# Reshaping an antibody Fv against a halocyanin domain

Our starting design was an antibody Fv that sat against the surface loops of a halocyanin domain-containing protein from Halobacteriales, holding on mainly through a long, acidic CDR-H3. All the structures here were modelled, and the binding outcomes were predicted from them rather than measured.

Target sequence: MTLSRRRYLAALGGSAGVALAGCGGGDVNRTTYEAESVSAPEEVSDYVSASSNFDGTMVDLTGRDEIEVTVGVQGNGSYYAFGPPAITVSTGTTVTWRWTGRGNAHNVASQGGGPLNSSLTAEEGHTYDHTFEQSGVYLYKCNPHEFQGMKGAVVVE

Starting design: VH: EVQLVESGGGLVQPKGSLKLSCAASGFTFSDKWMNWVRQAPGKGLEWVARIRTKSNSYATYYADSVKDRFTISRDDSQSMLYLQMNNLKTEDTAMYYCVRDVGNDDGDDDFLGLDYWGQGTLVTVSA VL: DIQMTQSTSSLSASLGDRVTISCRASQDIKEKLNWYQQKPDGTVKVLIYYAKYLASGVPSRFSGSGSGTDYSLTISNLEQEDIATYFCQQTLIPSVTFGGGTKLEIK

A model of the two together, with the target as the first chain:
């Protein structure tokens, strides 16, 4: 698989002397990956296309032991998106969801009977971890913002 | 660590005034809605007032029982929340809590929660 | 205003029991209901948001349920640290209101 570089934009906490041009804070907690994109399977595209930040592709993060998804990135009319909204990982990968604190409270909950069930919180820097031991398609959402399109997917290979 | 520290309580006669203060630390104060909640001795919790953030022009809300007598305000540069209480009545005797809201003006109003509470400051209104 | 009623003002149970605390709203509040715990020393924390979603750091033995006007908080496997008064709160309208509280004691 193609190697990729992981980049994190650390939150500056909104106190950086330059009154950030957005007059009250930008989207400083967004996670950016340098990785190949692959086409999403139909099941993923059908579900995640509700999210405004989904472009029809998954970020290919297979081969990594640990990766991070950001909760509360810009999308769906506010901070109602996961970033990246769709990823593929290997079995045994631990995915960490990290909250920006934007968009009020969010959670990470499986669509249907899957294993994901985080607390509901608005706390900046909160994390929720899950290690995927079985291959499959794992659709998930933020329950309060499901109808605004706050949806995501993890494909485990 | 989130901390909310109230001060300014005390004994006051009916029709008097007090101003409560709350010093906040451990979070970005300017991003969060803030509330006052009170509890009369031996009674339940009563929400008193809310103030929103600068992006909503610091909009305020009050319980009917205190409307036109109390004023909530904030100073984001000092991370301070205030409650000006005028024309006090014996019914206003209570522990007053400074309380952080989950809500901020990035999201919708459908989710309101009171996630961090101070230790309270006691206000006693008696003749 | 929306009235929130907790018909049971106090409750006794044994360690390890399952306890259910009820809350009724005067109108449909569309699951916009929170639960709070006030310890005997007066400290308050949120347990449940939006009728059923656990707040951060709250043990999984706490759960919430309900819809419309009728809601409940359940504590499974009751522990000594669960001695507290429990309040429901509606968040449907900006003038939020609390239930009267249910004091839980362990025998």
């Amino acid at each position: 698989m193609t190697l990729s570089r992981r980049r994190y934009l650390a939150a500056l906490g909104g106190s950086a002397g330059v009154a950030l041009a957005g007059c009250g804070g930008g989207d400083v907690n967004r996670t950016t990956y340098e990785a190949e994109s692959v086409s999403a399977p139909e099941e993923v595209s059908d579900y995640v296309s509700a999210s405004s930040n989904f472009d029809g592709t998954m970020v290919d993060l297979t081969g990594r032991d640990e990766i991070e998804v950001t909760v509360g990135v810009q999308g769906n009319g506010s901070y109602y998106a996961f970033g990246p909204p769709a990823i593929t990982v290997s079995t045994g990968t631990t995915v960490t969801w990290r909250w920006t604190g934007r968009g009020n409270a969010h959670n990470v909950a499986s669509q249907g009977g899957g294993p994901l069930n985080s607390s509901l919180t608005a706390e900046e820097g909160h994390t929720y971890d899950h290690t995927f031991e079985q291959s499959g398609v794992y659709l998930y959402k933020c329950n309060p913002h499901e109808f605004q399109g706050m949806k995501g997917a993890v494909v485990v290979e | 660590e989130v901390q909310l520290v109230e001060s300014g309580g005390g004994l006051v006669q009916p029709k008097g005034s007090l101003k409560l203060s709350c010093a906040a630390s451990g979070f970005t104060f300017s991003d969060k809605w803030m509330n006052w909640v009170r509890q009369a001795p031996g009674k339940g919790l009563e929400w008193v007032a809310r103030i929103r953030t600068k992006s909503n022009s610091y909009a305020t809300y009050y319980a009917d029982s205190v409307k036109d007598r109390f004023t909530i305000s904030r100073d984001d540069s000092q991370s301070m929340l205030y409650l000006q209480m005028n024309n006090l009545k014996t019914e206003d005797t209570a522990m007053y809590y400074c309380v952080r809201d989950v809500g901020n003006d990035d999201g919708d109003d459908d989710f309101l929660g009171l996630d961090y509470w101070g230790q309270g400051t006691l206000v006693t209104v008696s003749a | 205003d929306i009235q929130m009623t907790q018909s049971t003002s106090s409750l006794s149970a044994s360690l390890g029991d399952r306890v259910t605390i009820s809350c009724r709203a005067s109108q449909d509040i569309k699951e916009k209901l929170n639960w709070y715990q006030q310890k005997p020393d007066g400290t308050v924390k949120v347990l449940i948001y939006y009728a059923k979603y656990l707040a951060s750091g709250v043990p999984s033995r706490f759960s919430g349920s309900g819809s419309g006007t009728d809601y409940s908080l359940t504590i499974s496997n009751l522990e000594q640290e669960d001695i507290a008064t429990y309040f429901c709160q509606q968040t449907l309208i900006p003038s939020v209101t609390f239930g009267g509280g249910t004091k839980l004691e362990i025998k």

Numbering runs sequentially along each chain. In CDR-H3, VH Asp106 formed a salt bridge with target Arg102, VH Asp108 hydrogen-bonded to target Tyr80, and VH Arg100 paired with target Glu123. VL Tyr49 and VL Tyr53 rested against target Leu120, while VL Leu54 bonded to it backbone to backbone. Each mutant was compared with the best design so far, which we will call the parent sequence.

## VH V102P

We began in CDR-H3 with VH V102P, which was predicted to diminish binding. The valine had only grazed target Asn104, Ala105 and Ala122, and the mutant could not be placed reliably. Proline restricts the backbone and lacks an amide hydrogen, so it may have disturbed the loop's shape.

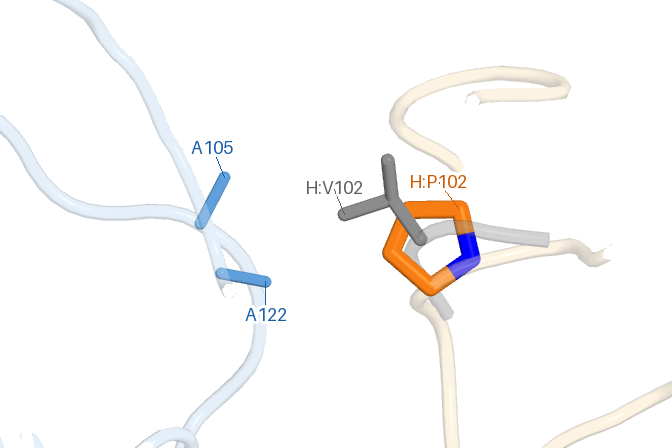
VH V102P is overlaid on the parent pose, with the old side chain gray, the new one orange, and target Ala105 and Ala122 blue. These views use one predicted model apiece and draw its polar contacts as dashes; the text counts only contacts that most of the models share.

## VH G107D/VL Y49R

Predicted affinity decreased sharply with VH G107D/VL Y49R. The CDR-H3 glycine had lain close to target Ser78 and Tyr80, and the framework tyrosine had covered target Leu120. No dependable pose emerged. Crowding at the glycine site or a charge beside the leucine could be responsible, but the two cannot be separated.

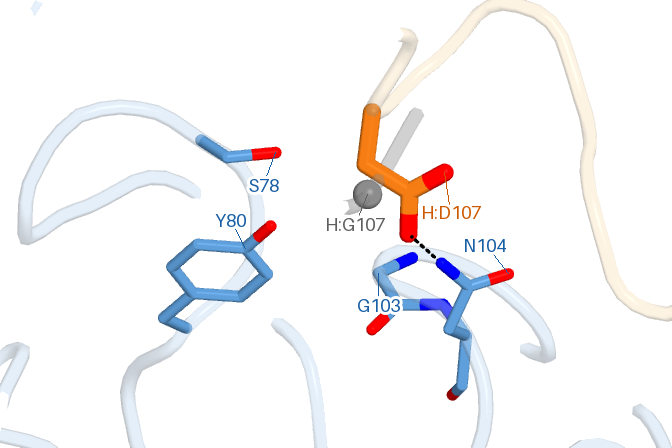
VH G107D is shown with target Ser78, Tyr80, Gly103 and Asn104.

## VH D108S

The CDR-H3 replacement VH D108S was expected to reduce affinity. Serine still hydrogen-bonded to target Tyr80, but the bonds from this position's backbone to target Tyr80 and Asn104 disappeared. Aspartate may therefore have helped hold the main chain against the target.

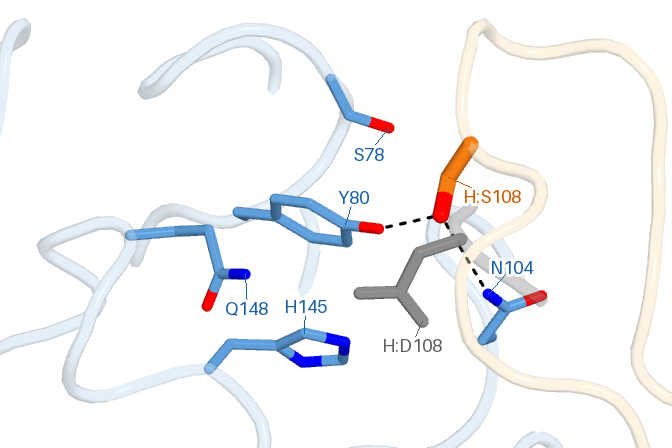
VH D108S appears among target Ser78, Tyr80, Asn104 and His145.

## VH R100Y

At the base of CDR-H3, VH R100Y was predicted to diminish binding greatly. Tyrosine cannot reproduce arginine's salt bridge to target Glu123. With no trustworthy pose for the mutant, however, we could not tell whether that mattered or whether the ring upset the loop.

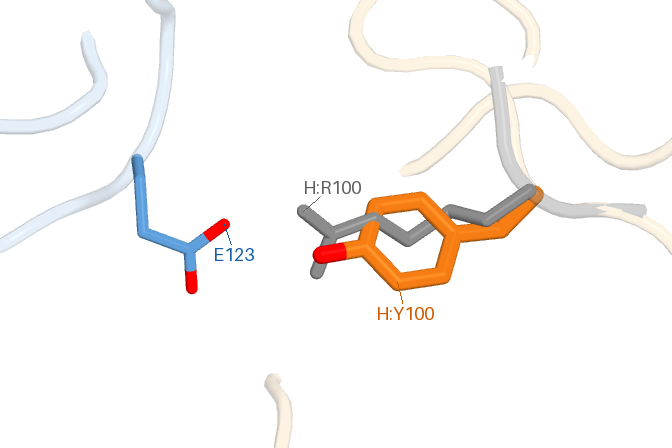
VH R100Y is superimposed on the parent pose beside target Glu123.

## VH D31W

With VH D31W in CDR-H1, predicted affinity increased substantially. Aspartate had made no lasting contact, whereas tryptophan lay against target Gly101, Arg102 and Glu124. Its broad ring probably supplied useful surface while removing a negative charge near the glutamate. VH Thr28 also gained a hydrogen bond to target Glu124, and VL Tyr50 met target Leu120, although VH Phe111 lost its packing on target Ala105 and Leu120. This mutant became the parent sequence.

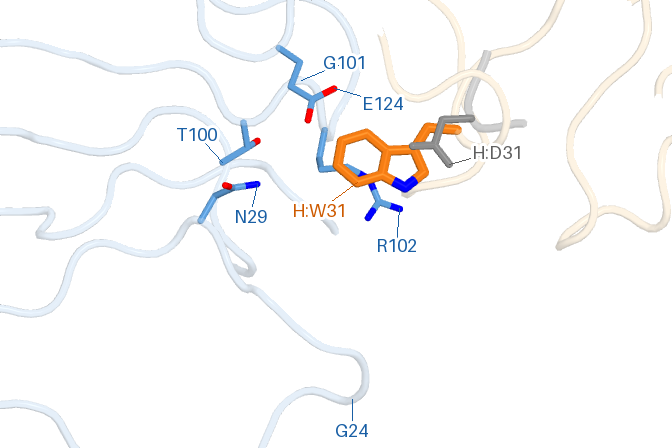
VH D31W is drawn with target Thr100, Gly101, Arg102 and Glu124.

## VL A55M

Over in CDR-L2, VL A55M was expected to reduce affinity severely. Alanine had brushed target Ser119 and Leu120. Methionine found no stable contact, and target Leu120 lost both its backbone bond with VL Leu54 and its packing with VL Tyr50. The longer side chain may have displaced its neighbours.

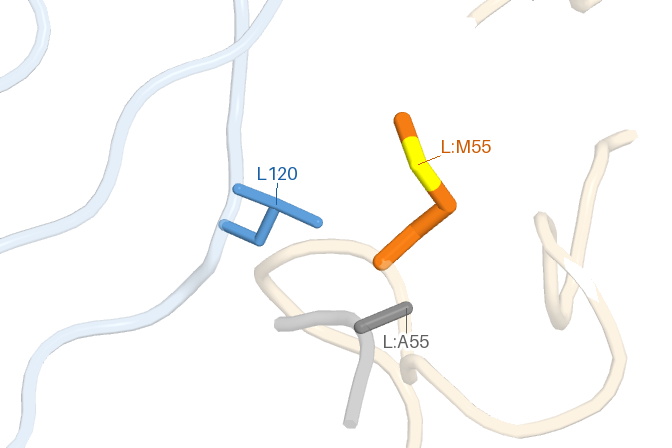
VL A55M is shown beside target Leu120.

## VH T28R/D106K

The pair VH T28R/D106K was predicted to diminish binding. In CDR-H1, arginine exchanged threonine's hydrogen bonds to target Glu124 for a salt bridge. In CDR-H3, lysine gave up aspartate's salt bridge to target Arg102 and its packing against target Tyr79. Reversing the charge beside that arginine seemed the likelier cause, though neither replacement was tested alone.

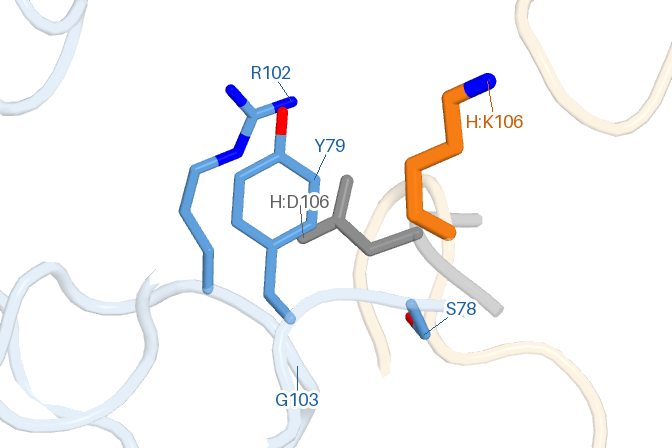
VH D106K appears with target Ser78, Tyr79, Arg102 and Gly103.

## VH K32V

For VH K32V in CDR-H1, predicted affinity decreased steeply. Lysine had made only glancing contact with target Ala122, too little to explain such a loss, and the mutant's placement was uncertain. Perhaps this site needed length or positive charge, with target Glu123 and Glu124 on the facing loop.

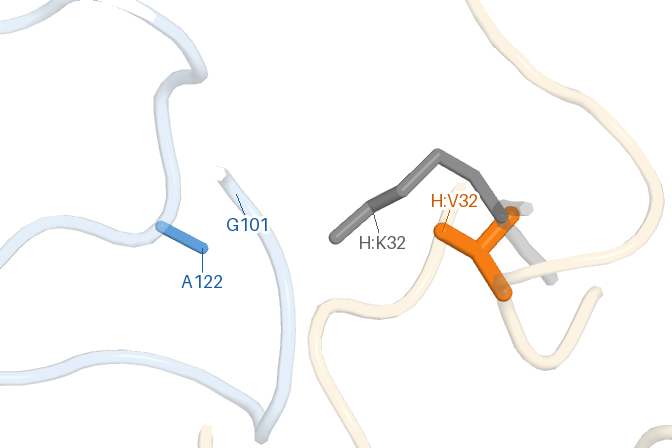
VH K32V is drawn near target Gly101 and Ala122.

## VH N104D

Back in CDR-H3, VH N104D was expected to enhance affinity. The asparagine had bonded through its backbone to target Asn104. Aspartate instead nestled against target Arg102 and Gly103, forming a salt bridge with the former and a hydrogen bond to the latter's backbone. A carboxylate plausibly suited this loop's positive charge and backbone amides.

VH Phe111 gained a backbone bond to target Asn104. Meanwhile target Glu123 lost its salt bridge with VH Arg100, but also its unfavorable closeness to VH Asp115. The replacement was carried forward.

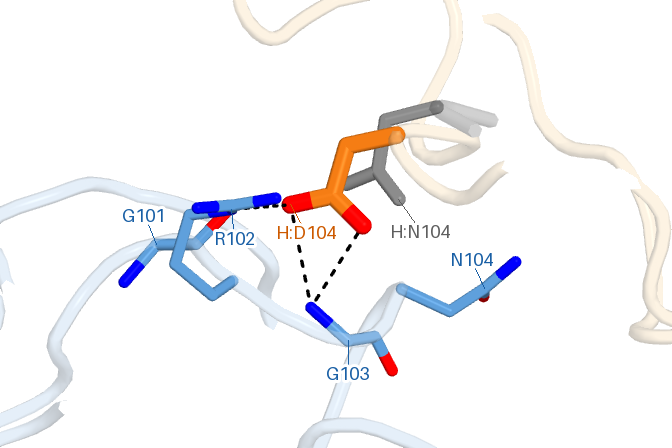
VH N104D is shown against target Gly101, Arg102, Gly103 and Asn104.

## VH K32R

VH K32R left predicted affinity essentially unchanged. Lysine by now hydrogen-bonded to the backbone of target Gly101, and arginine reached the backbones of both target Gly101 and Ala122. The added bond brought no clear advantage, suggesting that either long, basic side chain would serve. The parent sequence kept its lysine.

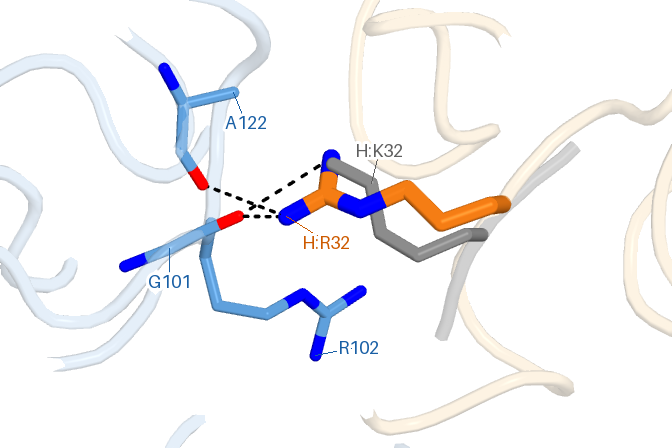
VH K32R appears alongside target Gly101, Arg102 and Ala122.

## VH D104T

VH D104T was predicted to diminish binding markedly. Threonine hydrogen-bonded to target Asn104 but gave up aspartate's contacts with target Arg102 and Gly103, and VH Phe111 came away from target Asn104. The salt bridge from VH Arg100 to target Glu123 returned without rescuing the mutant. Both neutral residues at this position had fared worse than aspartate, which pointed to a preference for negative charge.

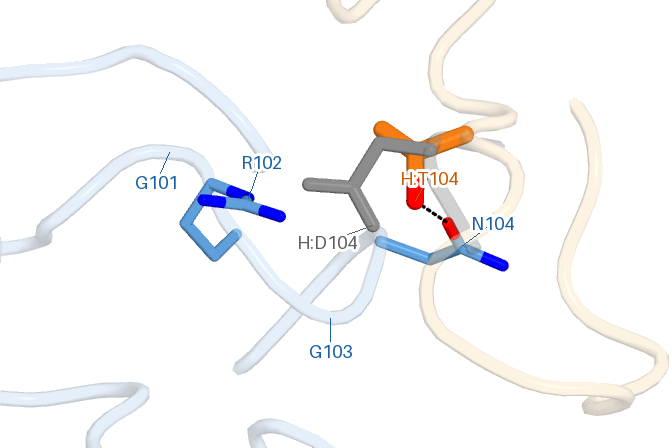
VH D104T is drawn beside the target loop from Gly101 to Asn104.

## VH W31Q

A large decrease in predicted affinity followed VH W31Q. Where tryptophan had leaned on target Arg102 and Glu124, glutamine scarcely reached the arginine. VH Asp104 also lost its packing and salt bridge with that residue. Like the original aspartate, a smaller polar side chain apparently could not stand in for the ring.

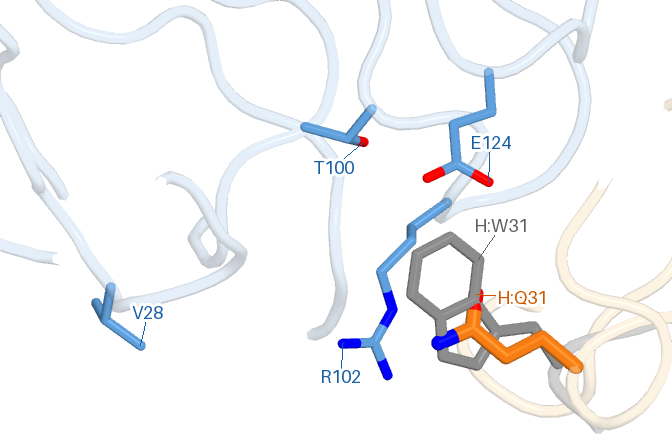
VH W31Q is shown with target Thr100, Arg102 and Glu124.

## VH K32R/L112S

Together, VH K32R/L112S were predicted to boost binding. Arginine bonded to the backbone of target Ala122, where lysine had used target Gly101. At VH position 112, in CDR-H3, neither leucine nor serine touched the target consistently. VH Asp104 and VH Asp106 gained bonds to the backbones of target Asn104 and Gly103, respectively, although VH Asp104 lost its salt bridge to target Arg102.

Since K32R alone had been neutral, the serine appeared to matter, by itself or with the arginine, perhaps by letting the loop settle differently. Both replacements entered the parent sequence.

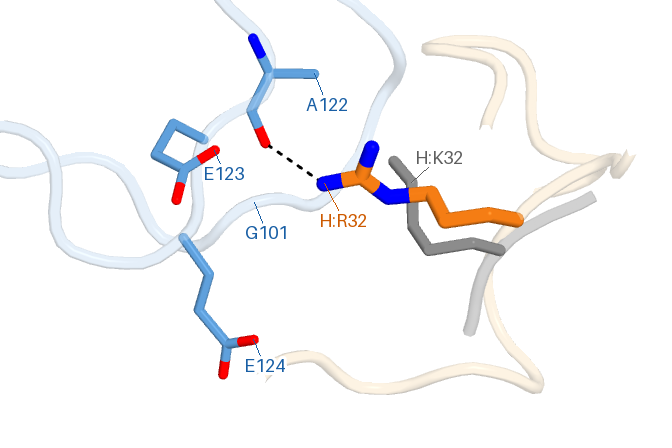
VH K32R appears with target Gly101, Ala122, Glu123 and Glu124.

## VL Y53T

The CDR-L2 replacement VL Y53T was expected to reduce affinity considerably. Tyrosine had spanned target Leu120 and Asn143, while threonine reached only the leucine. The ring's value probably lay in bridging separate target loops, something a short side chain could not do.

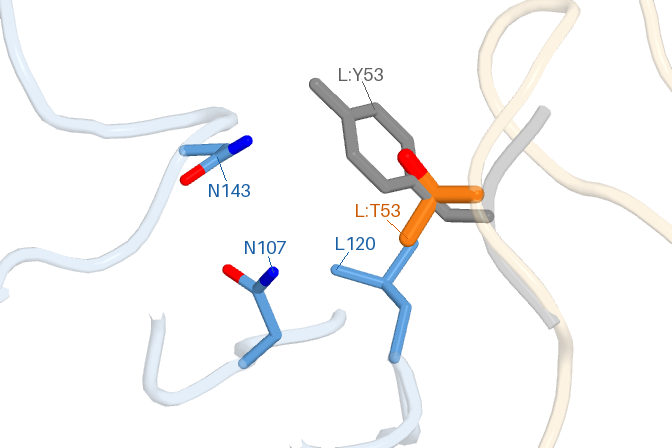
VL Y53T is drawn among target Asn107, Leu120 and Asn143.

## VH R32A

Predicted affinity decreased with VH R32A. Alanine lost the bond to the backbone of target Ala122, and neighbouring VH Trp31 lost its packing against target Gly101 and Glu124. VH Asp104 regained its salt bridge to target Arg102, but that did not compensate. Taken with the valine result, this suggested that a long, basic residue helped seat CDR-H1.

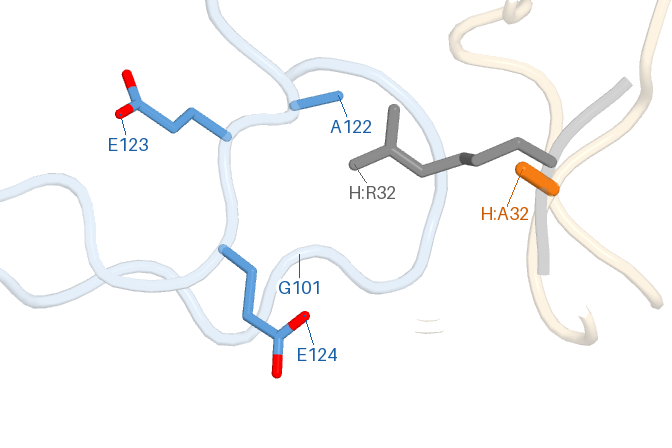
VH R32A is shown near target Gly101, Ala122, Glu123 and Glu124.

## VH V102L

VH V102L made no appreciable difference to predicted binding. Valine had rested on target Ala122, and leucine rested on target Ala105 instead. One small hydrophobic contact seemed to substitute for another, even though some CDR-H3 contacts with target Gly103 were lost. Valine stayed in the parent sequence.

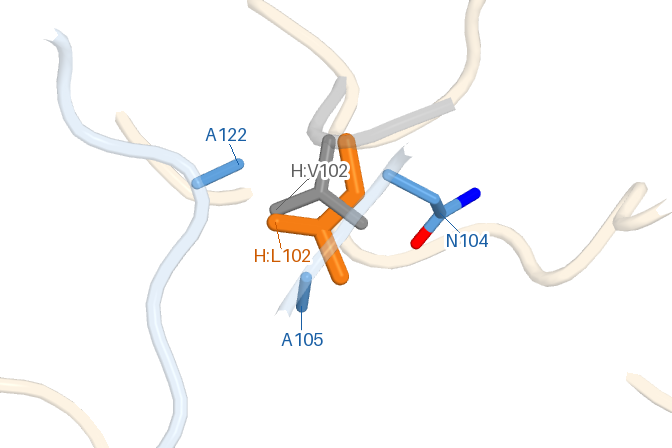
VH V102L appears beside target Asn104, Ala105 and Ala122.

## VH V102Q/VL L54I

The combination VH V102Q/VL L54I was expected to reduce affinity. Glutamine traded valine's packing on target Ala122 for a hydrogen bond to target Asn104. Nearby, VH Asp104 lost its bond to that residue's backbone and took over the salt bridge to target Arg102 from VH Asp106. The VL isoleucine kept the backbone bond with target Leu120 and added contact with target Ser119. The disturbance thus seemed centred on CDR-H3, although this mutant could not isolate either replacement.

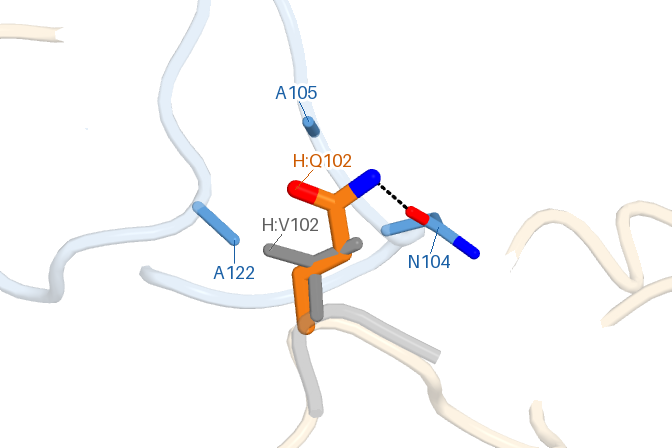
VH V102Q is drawn with target Asn104, Ala105 and Ala122.

## VH D31W/K32R/N104D/L112S

The best design overall carried VH D31W/K32R/N104D/L112S with an unchanged VL. Its interface was modelled with confidence, and its predicted affinity was far higher than that of the starting design.

Final design: VH: EVQLVESGGGLVQPKGSLKLSCAASGFTFSWRWMNWVRQAPGKGLEWVARIRTKSNSYATYYADSVKDRFTISRDDSQSMLYLQMNNLKTEDTAMYYCVRDVGDDDGDDDFSGLDYWGQGTLVTVSA VL: DIQMTQSTSSLSASLGDRVTISCRASQDIKEKLNWYQQKPDGTVKVLIYYAKYLASGVPSRFSGSGSGTDYSLTISNLEQEDIATYFCQQTLIPSVTFGGGTKLEIK

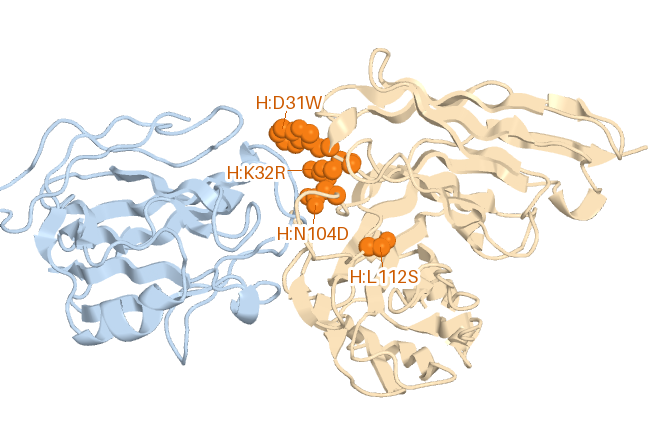
The whole final complex shows the target in pale blue and the binder in pale orange, with side chains that differ from the start as orange spheres.

So what did this target want from a binder? In CDR-H1, the predictions favored a large aromatic residue at VH 31, lying across target Gly101, Arg102 and Glu124. Next to it, at VH 32, they favored lysine or arginine, long enough to reach the target backbone.

In CDR-H3, they favored aspartates at VH 104 and 108, and probably at VH 106, facing the target loops around Arg102 and Tyr80. Backbone hydrogen bonds ran throughout this patch, and individual salt bridges came and went without reliably tracking the outcome. VH 102 accepted an aliphatic valine or leucine. Serine at VH 112, tested only alongside VH Arg32, appeared to help indirectly.

On VL, the predictions favored preserving the patch around target Leu120, with tyrosine at VL 53, a small residue at VL 55 and the backbone bond from VL Leu54 intact.

They argued against smaller polar residues at VH 31 or VL 53, short nonpolar ones at VH 32, neutral ones at VH 104 or 108, proline at VH 102, tyrosine for VH Arg100, and bulk at VL 55. Positive charge at VH 106 or VL 49, aspartate at VH 107 and glutamine at VH 102 also looked unfavorable, with less certainty because each came with a second replacement.